Nanobody mutations against a Streptococcus suis DNA alkylation repair protein

Target, the DNA alkylation repair protein or possibly one domain of it: MTELNTILTQLQAASHAGTLKRYEKIGETKPYYGVPMGAISGIAKAYKNRLDLFAPLWQTGVLEAQYLAIQIAKNKPDQLPQADLENCLNEQISVNVLDKLASIILSKRKDSRVWEEDLLAKDQAIFQRLGWFLRAKYFVG

Starting nanobody, numbered sequentially along its chain: QVQLQESGGGLVQAGGSLRLSCAASGSDDTFDTMGWYRQAPGKQREFVAISIGDHIFYAGSVKGRFTISRDNAKNTVYLQMNSLEPEDTAVYYCNVRYGGRQYWGQGTQVTVSA

Backbone model:
């Protein structure tokens, strides 16, 4: 909890008025600090490859914590446990966050085609959309 | 095995106040995350207020009117709802996290009349 609280404080300190205003204008329904993506990437450098932080950050439900989790794991996509990734598949998660998970993590895994097939087989349109995204990435090549 | 008991819902006139409580039992551990969600008829469940360690988040629609607080000794989370509007009418659900798991209460009805 202490390290997670420290990371959340870092995200809060990187809040930017312009990003906050944008989230308010679009009516964002998920918790957020209003942190620009460049600042999230900057914070991720300090926690590079700390895959143990992926699940705690993701489970907060905070937009920037989920983006940070993705950035922390981006160089080691195959080392994320399957259970952690399965727990990311939730109808309550922002589509934008799920798209980043797919583009940065799922599409880069050796088992990307298994993920594609599993997602396309889901009942929920939001997960089928991710499966189609992975399929498109595979053929574009 | 964590059990959640919400209380404090009811019928109130617009402009009124209610205080929701959610007591968690079945664990001696302090929860890292405690929060409130709500679901109006025909709508998706939406976040209302969440406490994560020292960090507190509010949905834009309730910011300034609702206050979340915790009593960790009692494993209880509260939602003070002031200046209630008819749009706040919903079933309010308690949510907590323990041992890598997420738990939901059964919900308490809040109805705000015009």
């Amino acid at each position: 909890m202490t390290e997670l609280n420290t990371i959340l404080t870092q995200l809060q300190a990187a809040s930017h008025a312009g990003t906050l205003k944008r989230y308010e204008k679009i009516g964002e329904t998920k918790p957020y600090y209003g942190v620009p993506m460049g600042a999230i990437s900057g914070i991720a450098k300090a926690y590079k490859n700390r895959l143990d932080l992926f699940a705690p950050l993701w489970q907060t439900g905070v937009l920037e914590a989920q983006y940070l989790a993705i950035q922390i794991a981006k160089n080691k996509p195959d080392q994320l446990p399957q259970a952690d990734l399965e727990n990311c598949l939730n109808e309550q998660i922002s589509v934008n966050v799920l798209d980043k998970l797919a583009s940065i993590i799922l599409s880069k895994r050796k088992d990307s085609r298994v993920w594609e097939e599993d997602l396309l087989a889901k009942d929920q349109a939001i997960f089928q959309r991710l499966g189609w995204f992975l399929r498109a990435k595979y053929f574009v090549g | 095995q964590v059990q959640l008991q919400e209380s404090g819902g009811g019928l109130v006139q617009a402009g009124g106040s209610l205080r929701l409580s959610c007591a968690a039992s079945g664990s001696d551990d302090t929860f890292d995350t405690m929060g409130w969600y709500r679901q109006a008829p025909g709508k998706q469940r939406e976040f209302v207020a969440i406490s994560i360690g020292d960090h507190i988040f509010y949905a834009g629609s309730v910011k300034g009117r609702f206050t979340i607080s915790r009593d960790n000794a009692k494993n209880t989370v509260y939602l003070q709802m002031n200046s209630l509007e008819p749009e706040d009418t919903a079933v309010y659900y308690c949510n907590v996290r323990y041992g890598g798991r997420q738990y939901w209460g059964q919900g308490t009805q809040v109805t705000v009349s015009a």

All structures and binding changes here come from a model's predictions for each variant, not from measurements.

1. The first candidate has tyrosine in place of both His55 and Phe57 in the nanobody's CDR2. His55 lies against target Leu8, Thr9, Gln12 and Tyr33, hydrogen bonding to Thr9 and Tyr33, while Phe57 covers target Pro31, Tyr32, Tyr33 and Val62. Predicted affinity decreases sharply, and the model cannot place the nanobody reliably. Tyrosine may be too long for either site.

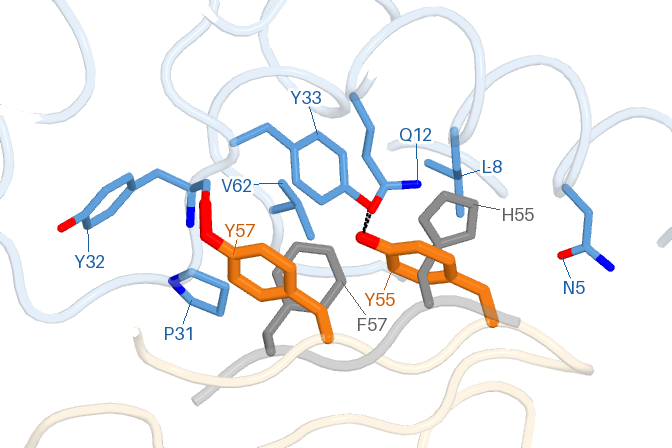
Tyrosine at 55 and 57 near target Leu8, Gln12, Pro31 and Tyr33, with old side chains gray, new ones orange and target residues blue. Dashes in these pictures mark polar contacts in a single prediction; the discussion ignores those that don't recur across predictions.

2. Phenylalanine goes in place of CDR1's Asp32, which grazes target Met1, and asparagine in place of His55. The candidate is predicted to bind much worse, with no dependable pose. Asparagine can hydrogen bond, but may lack the reach and flat surface of the histidine ring.

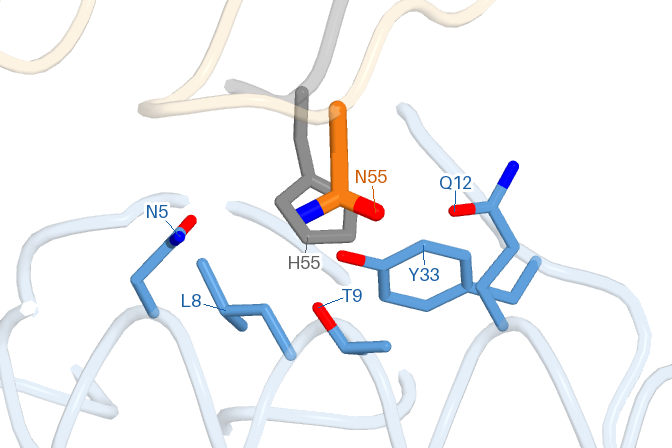
Asparagine in place of His55, with target Leu8, Thr9, Gln12 and Tyr33.

3. This candidate carries threonine in place of Ile52, a CDR2 residue touching target Leu8 and Thr60, and aspartate in place of Phe57. The pair is predicted to destabilize the complex greatly, leaving its geometry uncertain. Both mutations put smaller, polar groups against largely nonpolar surface, which probably costs hydrophobic contact.

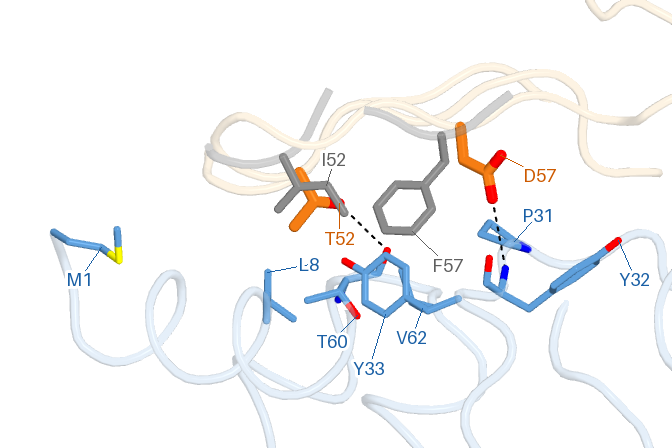
Threonine at 52 and aspartate at 57, with target Leu8, Pro31, Tyr33 and Thr60.

4. In CDR2, aspartate goes in place of Gly53 and asparagine in place of Asp54. The glycine skims Asn5 on a target helix, and Asp54 hydrogen bonds to it. Predicted affinity decreases. Asp53 only brushes target Thr2 and Asn5, and Asn54 loses the bond, although the nanobody's His55 gains one to Asn5. The shifted charge seems to find no good partner.

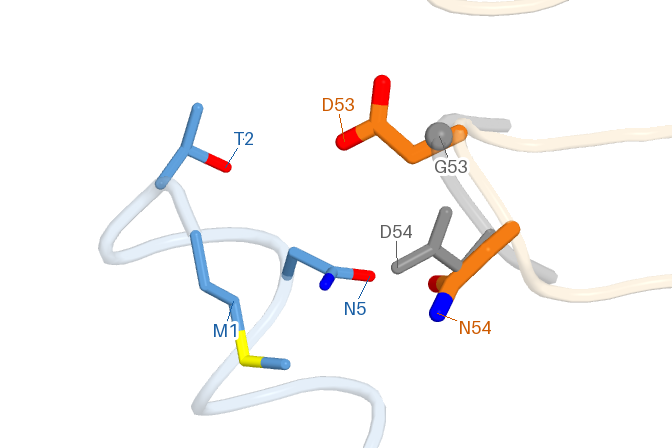
Aspartate at 53 and asparagine at 54, with target Met1, Thr2 and Asn5.

5. Leucine in place of Asp32 and glycine in place of Asp54 remove the acidic groups near target Met1 and Asn5. By the model, this candidate is far less likely to bind, and no clear pose emerges. Glycine gives up the side-chain bond to Asn5 and may loosen CDR2, though the leucine could also be responsible.

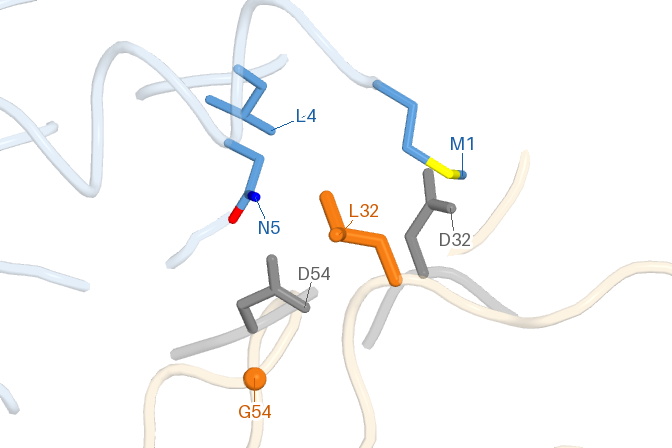
Leucine at 32 and glycine at 54, with target Met1, Leu4 and Asn5.

6. Serine goes in place of both Asp32, beside target Met1, and CDR3's Arg97, which lightly touches target Gln59, Thr60 and Gly61. Predicted affinity is essentially unchanged, so the starting design remains the running best. Ser32 settles against Met1, and Ser97 meets Gln59 and hydrogen bonds to its backbone. The nanobody's Gly100 and Gln102 also bond to Gln59, and its Arg45 reaches target Gln92. Neither original side chain appears essential, and the added contacts bring no net gain.

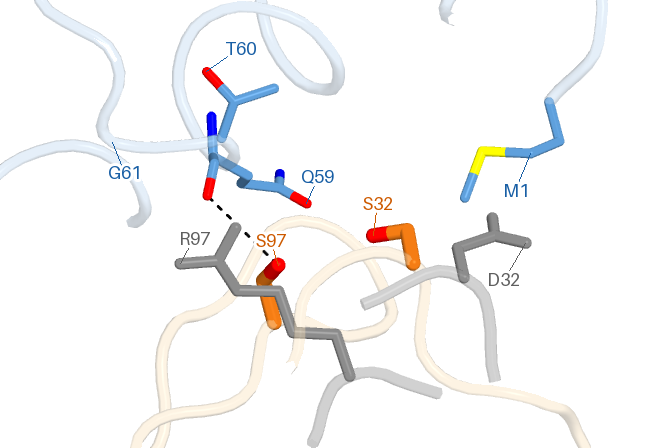
Serine at 32 and 97, with target Met1, Gln59, Thr60 and Gly61.

7. Here glutamate stands in place of Asp54, the partner of target Asn5, and isoleucine in place of Arg97, near target Gln59. The nanobody is predicted to bind far worse and has no settled position. The longer acid may overshoot Asn5, or the branched, nonpolar isoleucine may suit the exposed backbone around Gln59 poorly.

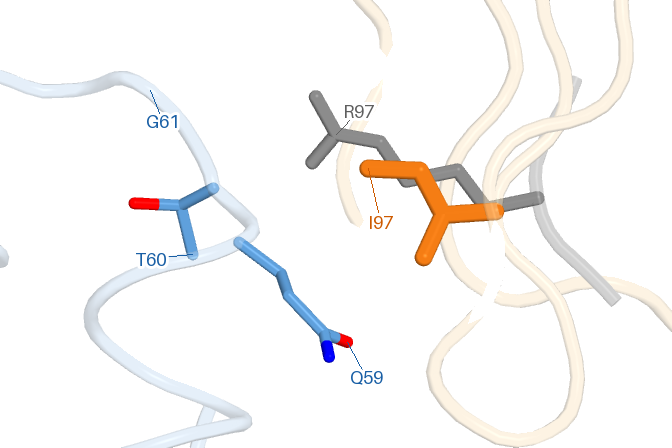
Isoleucine in place of Arg97, with target Gln59, Thr60 and Gly61.

8. Asparagine in place of Asp54, next to target Asn5, comes with glycine in place of Phe57, whose ring covers the target's Pro31 to Tyr33 loop. Predicted affinity decreases steeply. Neither new residue keeps a consistent contact, and His55 loses its bond to target Tyr33, although the backbone of nanobody Gly60 gains one to target Tyr32. Removing the ring probably leaves the loop uncovered and His55 less well supported.

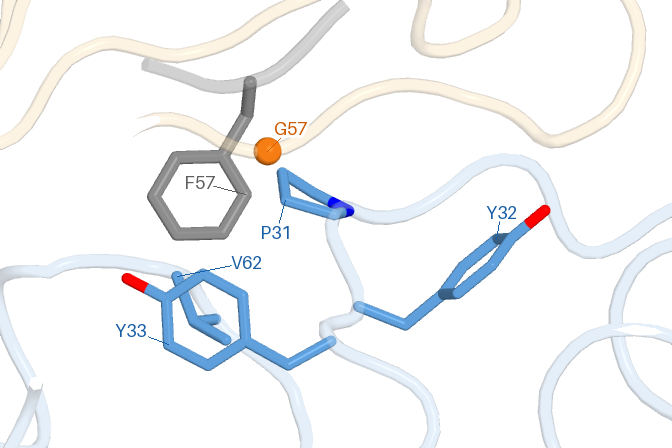
Glycine in place of Phe57, with target Pro31, Tyr32, Tyr33 and Val62.

9. The candidate has asparagine in place of Ile52, between target Leu8 and Thr60, and alanine in place of Gly53, near target Asn5. These mutations are predicted to destabilize the complex severely, and the model finds no trustworthy arrangement. A polar amide is probably a poor substitute for isoleucine here, though the alanine's share is unknown.

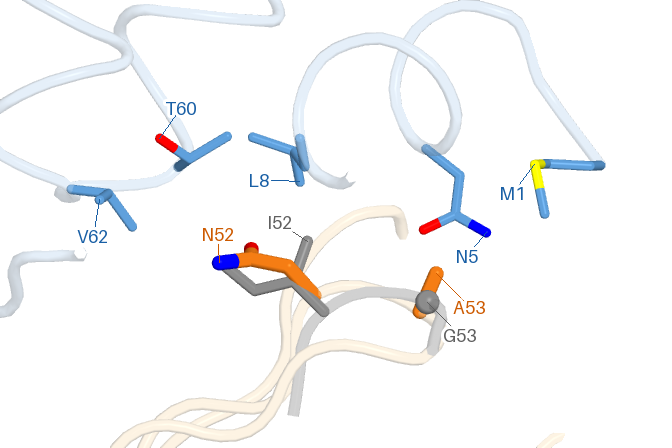
Asparagine at 52 and alanine at 53, with target Asn5, Leu8 and Thr60.

10. Tyrosine goes in place of Ile52 and leucine in place of His55, both of which touch target Leu8. The model rates binding much less likely and leaves the pose unresolved. Leucine cannot make histidine's side-chain bonds to target Thr9 and Tyr33, and tyrosine may crowd the space beside target Thr60.

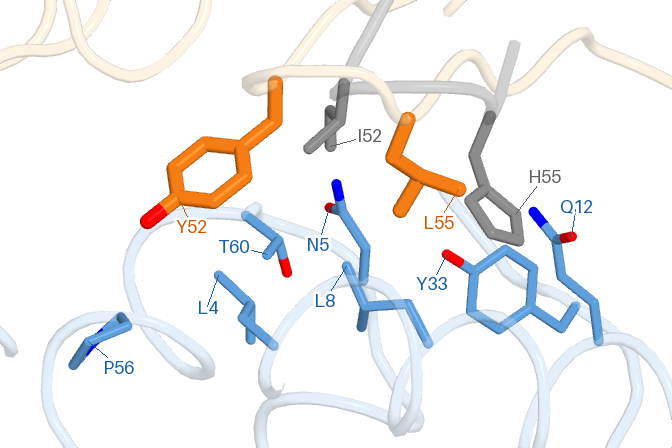
Tyrosine at 52 and leucine at 55, with target Leu8, Gln12, Tyr33 and Thr60.

11. Glycine in place of Ile52 removes the side chain facing target Leu8 and Thr60, while tyrosine in place of Asp54 puts a ring by target Asn5. Predicted affinity decreases greatly, with no reliable docking. The glycine may leave a cavity, and the tyrosine is unlikely to reproduce aspartate's short hydrogen bond.

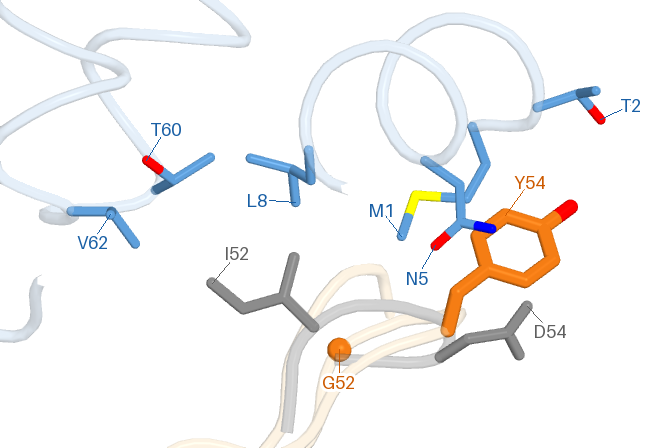
Glycine at 52 and tyrosine at 54, overlaid on the earlier design's pose, with target Asn5, Leu8 and Thr60.

12. This candidate has alanine in place of Ile52 and asparagine in place of His55, shrinking both side chains that meet target Leu8. It is predicted to bind much worse, and its placement is uncertain. Lost packing along that helix is a plausible cause, although Asn55 again comes with a second mutation and cannot be judged alone.

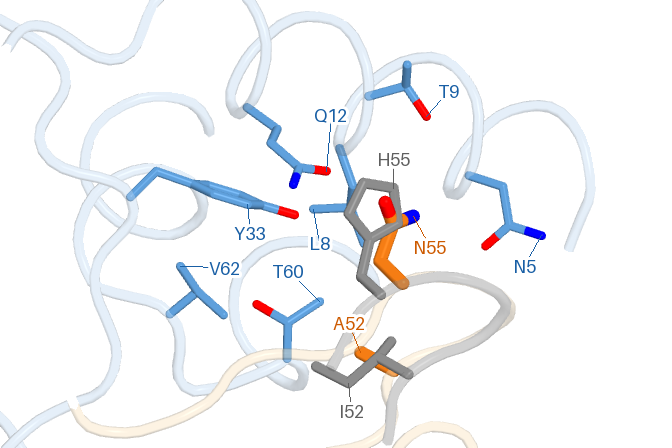
Alanine at 52 and asparagine at 55, with target Leu8, Thr9, Tyr33 and Thr60.

13. Serine goes in place of Ile52, by target Leu8 and Thr60, and asparagine in place of Asp54, by target Asn5. Binding becomes far less likely, by the model, which offers no credible pose. Asn54 still allowed a pose in candidate 4, so suspicion falls mainly on the small, polar serine.

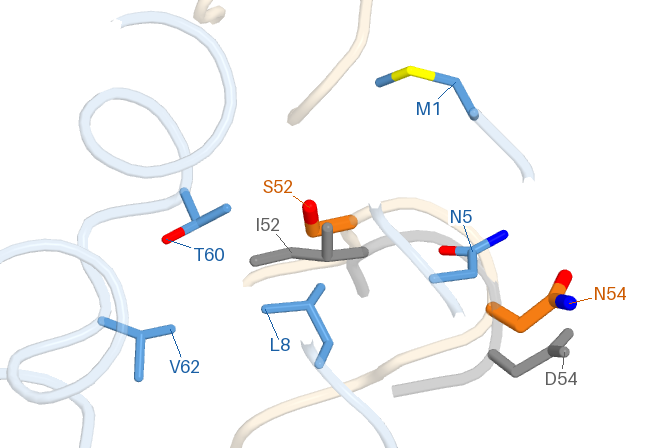
Serine at 52 and asparagine at 54, with target Asn5, Leu8 and Thr60.

14. Histidine goes in place of both Asp54, bonded to target Asn5, and Arg97, loosely against target Gln59. The candidate is predicted to bind worse. His54 merely grazes Asn5, while His97 bonds to the backbone of Gln59 and the nanobody's Gly100 also bonds to that residue. As similar Gln59 contacts accompanied no change in candidate 6, position 54 is the likelier source of the loss.

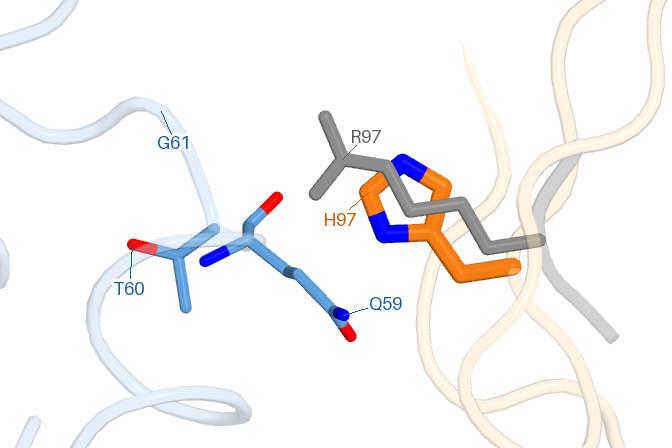
Histidine in place of Arg97, with target Gln59, Thr60 and Gly61.

15. In CDR3, lysine goes in place of Arg97 and leucine in place of Gly100, both in slight contact with target Gln59. Predicted affinity increases, and this candidate becomes the running best. Lys97 rests against Gln59 and bonds to its backbone. Leu100 bonds to Gln59 through its own backbone and lays its side chain on target Ala55. Comparable bonds appeared in candidates 6 and 14 without a gain, so the new nonpolar contact may be the difference, though neither mutation is tested alone.

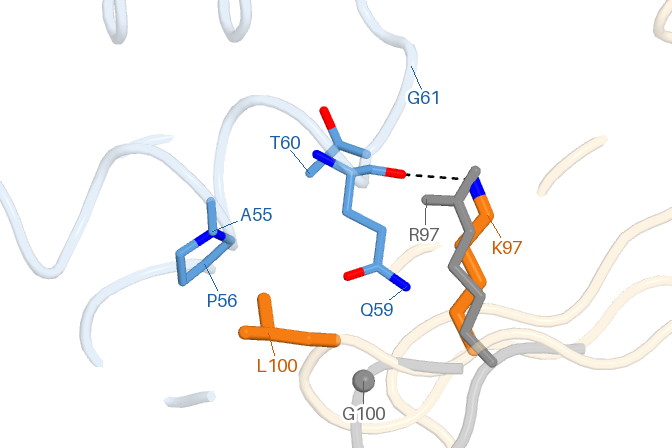
Lysine at 97 and leucine at 100, with target Ala55, Pro56, Gln59 and Thr60.

16. The running best receives arginine in place of Ile52, facing target Leu8 and Thr60, and tyrosine in place of CDR3's Gln102, which skims target Gln59. The mutations are predicted to destabilize the complex strongly, leaving no well-defined pose. A long, charged side chain probably fits badly in the space isoleucine fills.

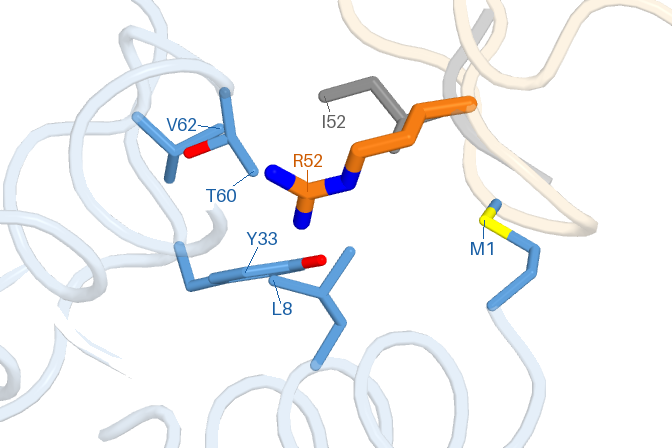
Arginine in place of Ile52, overlaid on the earlier design's pose, with target Leu8, Tyr33 and Thr60.

17. Histidine goes in place of Phe57, over target Pro31, Tyr32, Tyr33 and Val62, and glutamate in place of Gln102, at the edge of target Gln59. The candidate is predicted to bind better and becomes the running best. His57 stays against both tyrosines and bonds to target Gln12 and the Tyr32 backbone, while Glu102 has no lasting contact. Framework residues Glu46 and Phe47 engage target Thr29 and Leu100 leans on Gln59, but Asp54 and His55 lose bonds to target Asn5 and Thr9, respectively. A compact ring that also hydrogen bonds may suit this loop, although the glutamate could contribute in ways the contacts do not show.

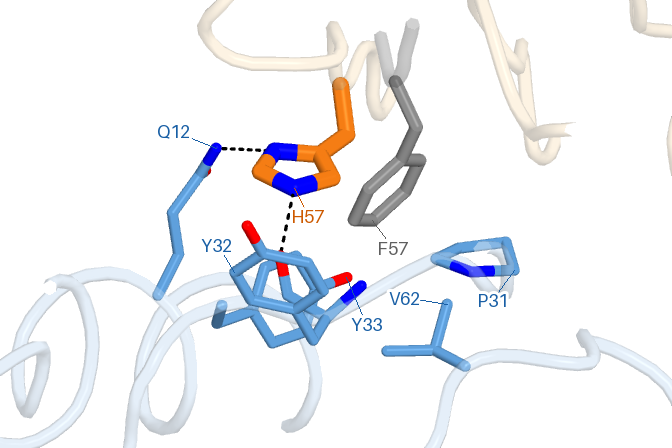
Histidine in place of Phe57, with target Gln12, Pro31, Tyr32 and Tyr33.

18. Phenylalanine goes in place of both Gly53, which hardly touches target Asn5, and His57, which bonds to target Gln12 and Tyr32. By the model, this candidate is more likely to bind, making it the running best. Phe53 lies across target Leu4, Asn5 and Leu8, and Phe57 again covers Pro31, Tyr32, Tyr33 and Val62. His55 bonds to target Asn5 and Thr9, and Ile50 meets target Pro31, while the framework contacts with Thr29 are lost. Covering the helix's leucines plausibly explains the gain, but the reversion at 57 prevents assigning it to Phe53 alone.

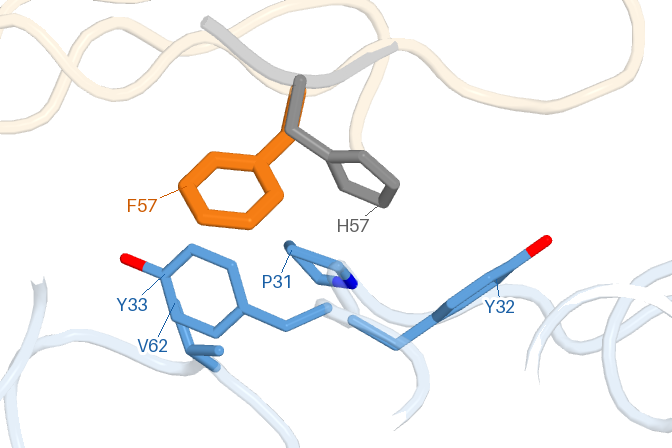
Phenylalanine in place of His57, with the old nanobody overlaid on the new pose and target Pro31, Tyr32, Tyr33 and Val62 shown.

Candidate 18 is the best overall, with a confidently modelled interface and much higher predicted affinity than the starting design. It carries the mutations to Phe53, Lys97, Leu100 and Glu102.

Final nanobody: QVQLQESGGGLVQAGGSLRLSCAASGSDDTFDTMGWYRQAPGKQREFVAISIFDHIFYAGSVKGRFTISRDNAKNTVYLQMNSLEPEDTAVYYCNVKYGLREYWGQGTQVTVSA

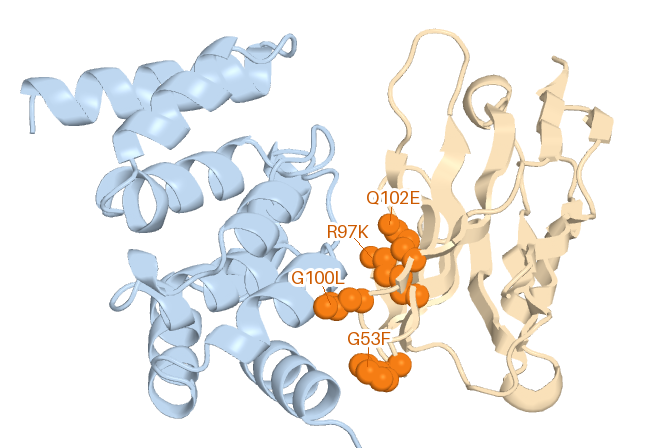
The final complex, with the target pale blue, the nanobody pale orange and side chains that differ from the start as orange spheres.

The predictions favor a nanobody whose CDR2 combines nonpolar packing with a well-placed polar ring. That means phenylalanine at 53 over target Leu4 and Leu8, isoleucine at 52 against target Thr60, and histidine at 55 bonding to target Asn5, Thr9, Gln12 and Tyr33. Position 57 suits phenylalanine or histidine against target Tyr32 and Tyr33, with the nanobody's Phe47 and Ile50 supporting the contact at target Pro31. In CDR3, the model favors lysine at 97 bonding to the target's Gln59 backbone, together with leucine at 100 covering target Ala55, Pro56 and Gln59.

The predictions argue against replacing Ile52 or His55, and against tyrosine, aspartate or glycine at 57. Asp54 is also safest kept, since every candidate that changes it is predicted to bind worse, even though its bond to target Asn5 is absent from the final model. Extra hydrogen bonds around target Gln59 do not seem sufficient by themselves. All mutations were made in pairs, so these preferences for individual positions remain inferences.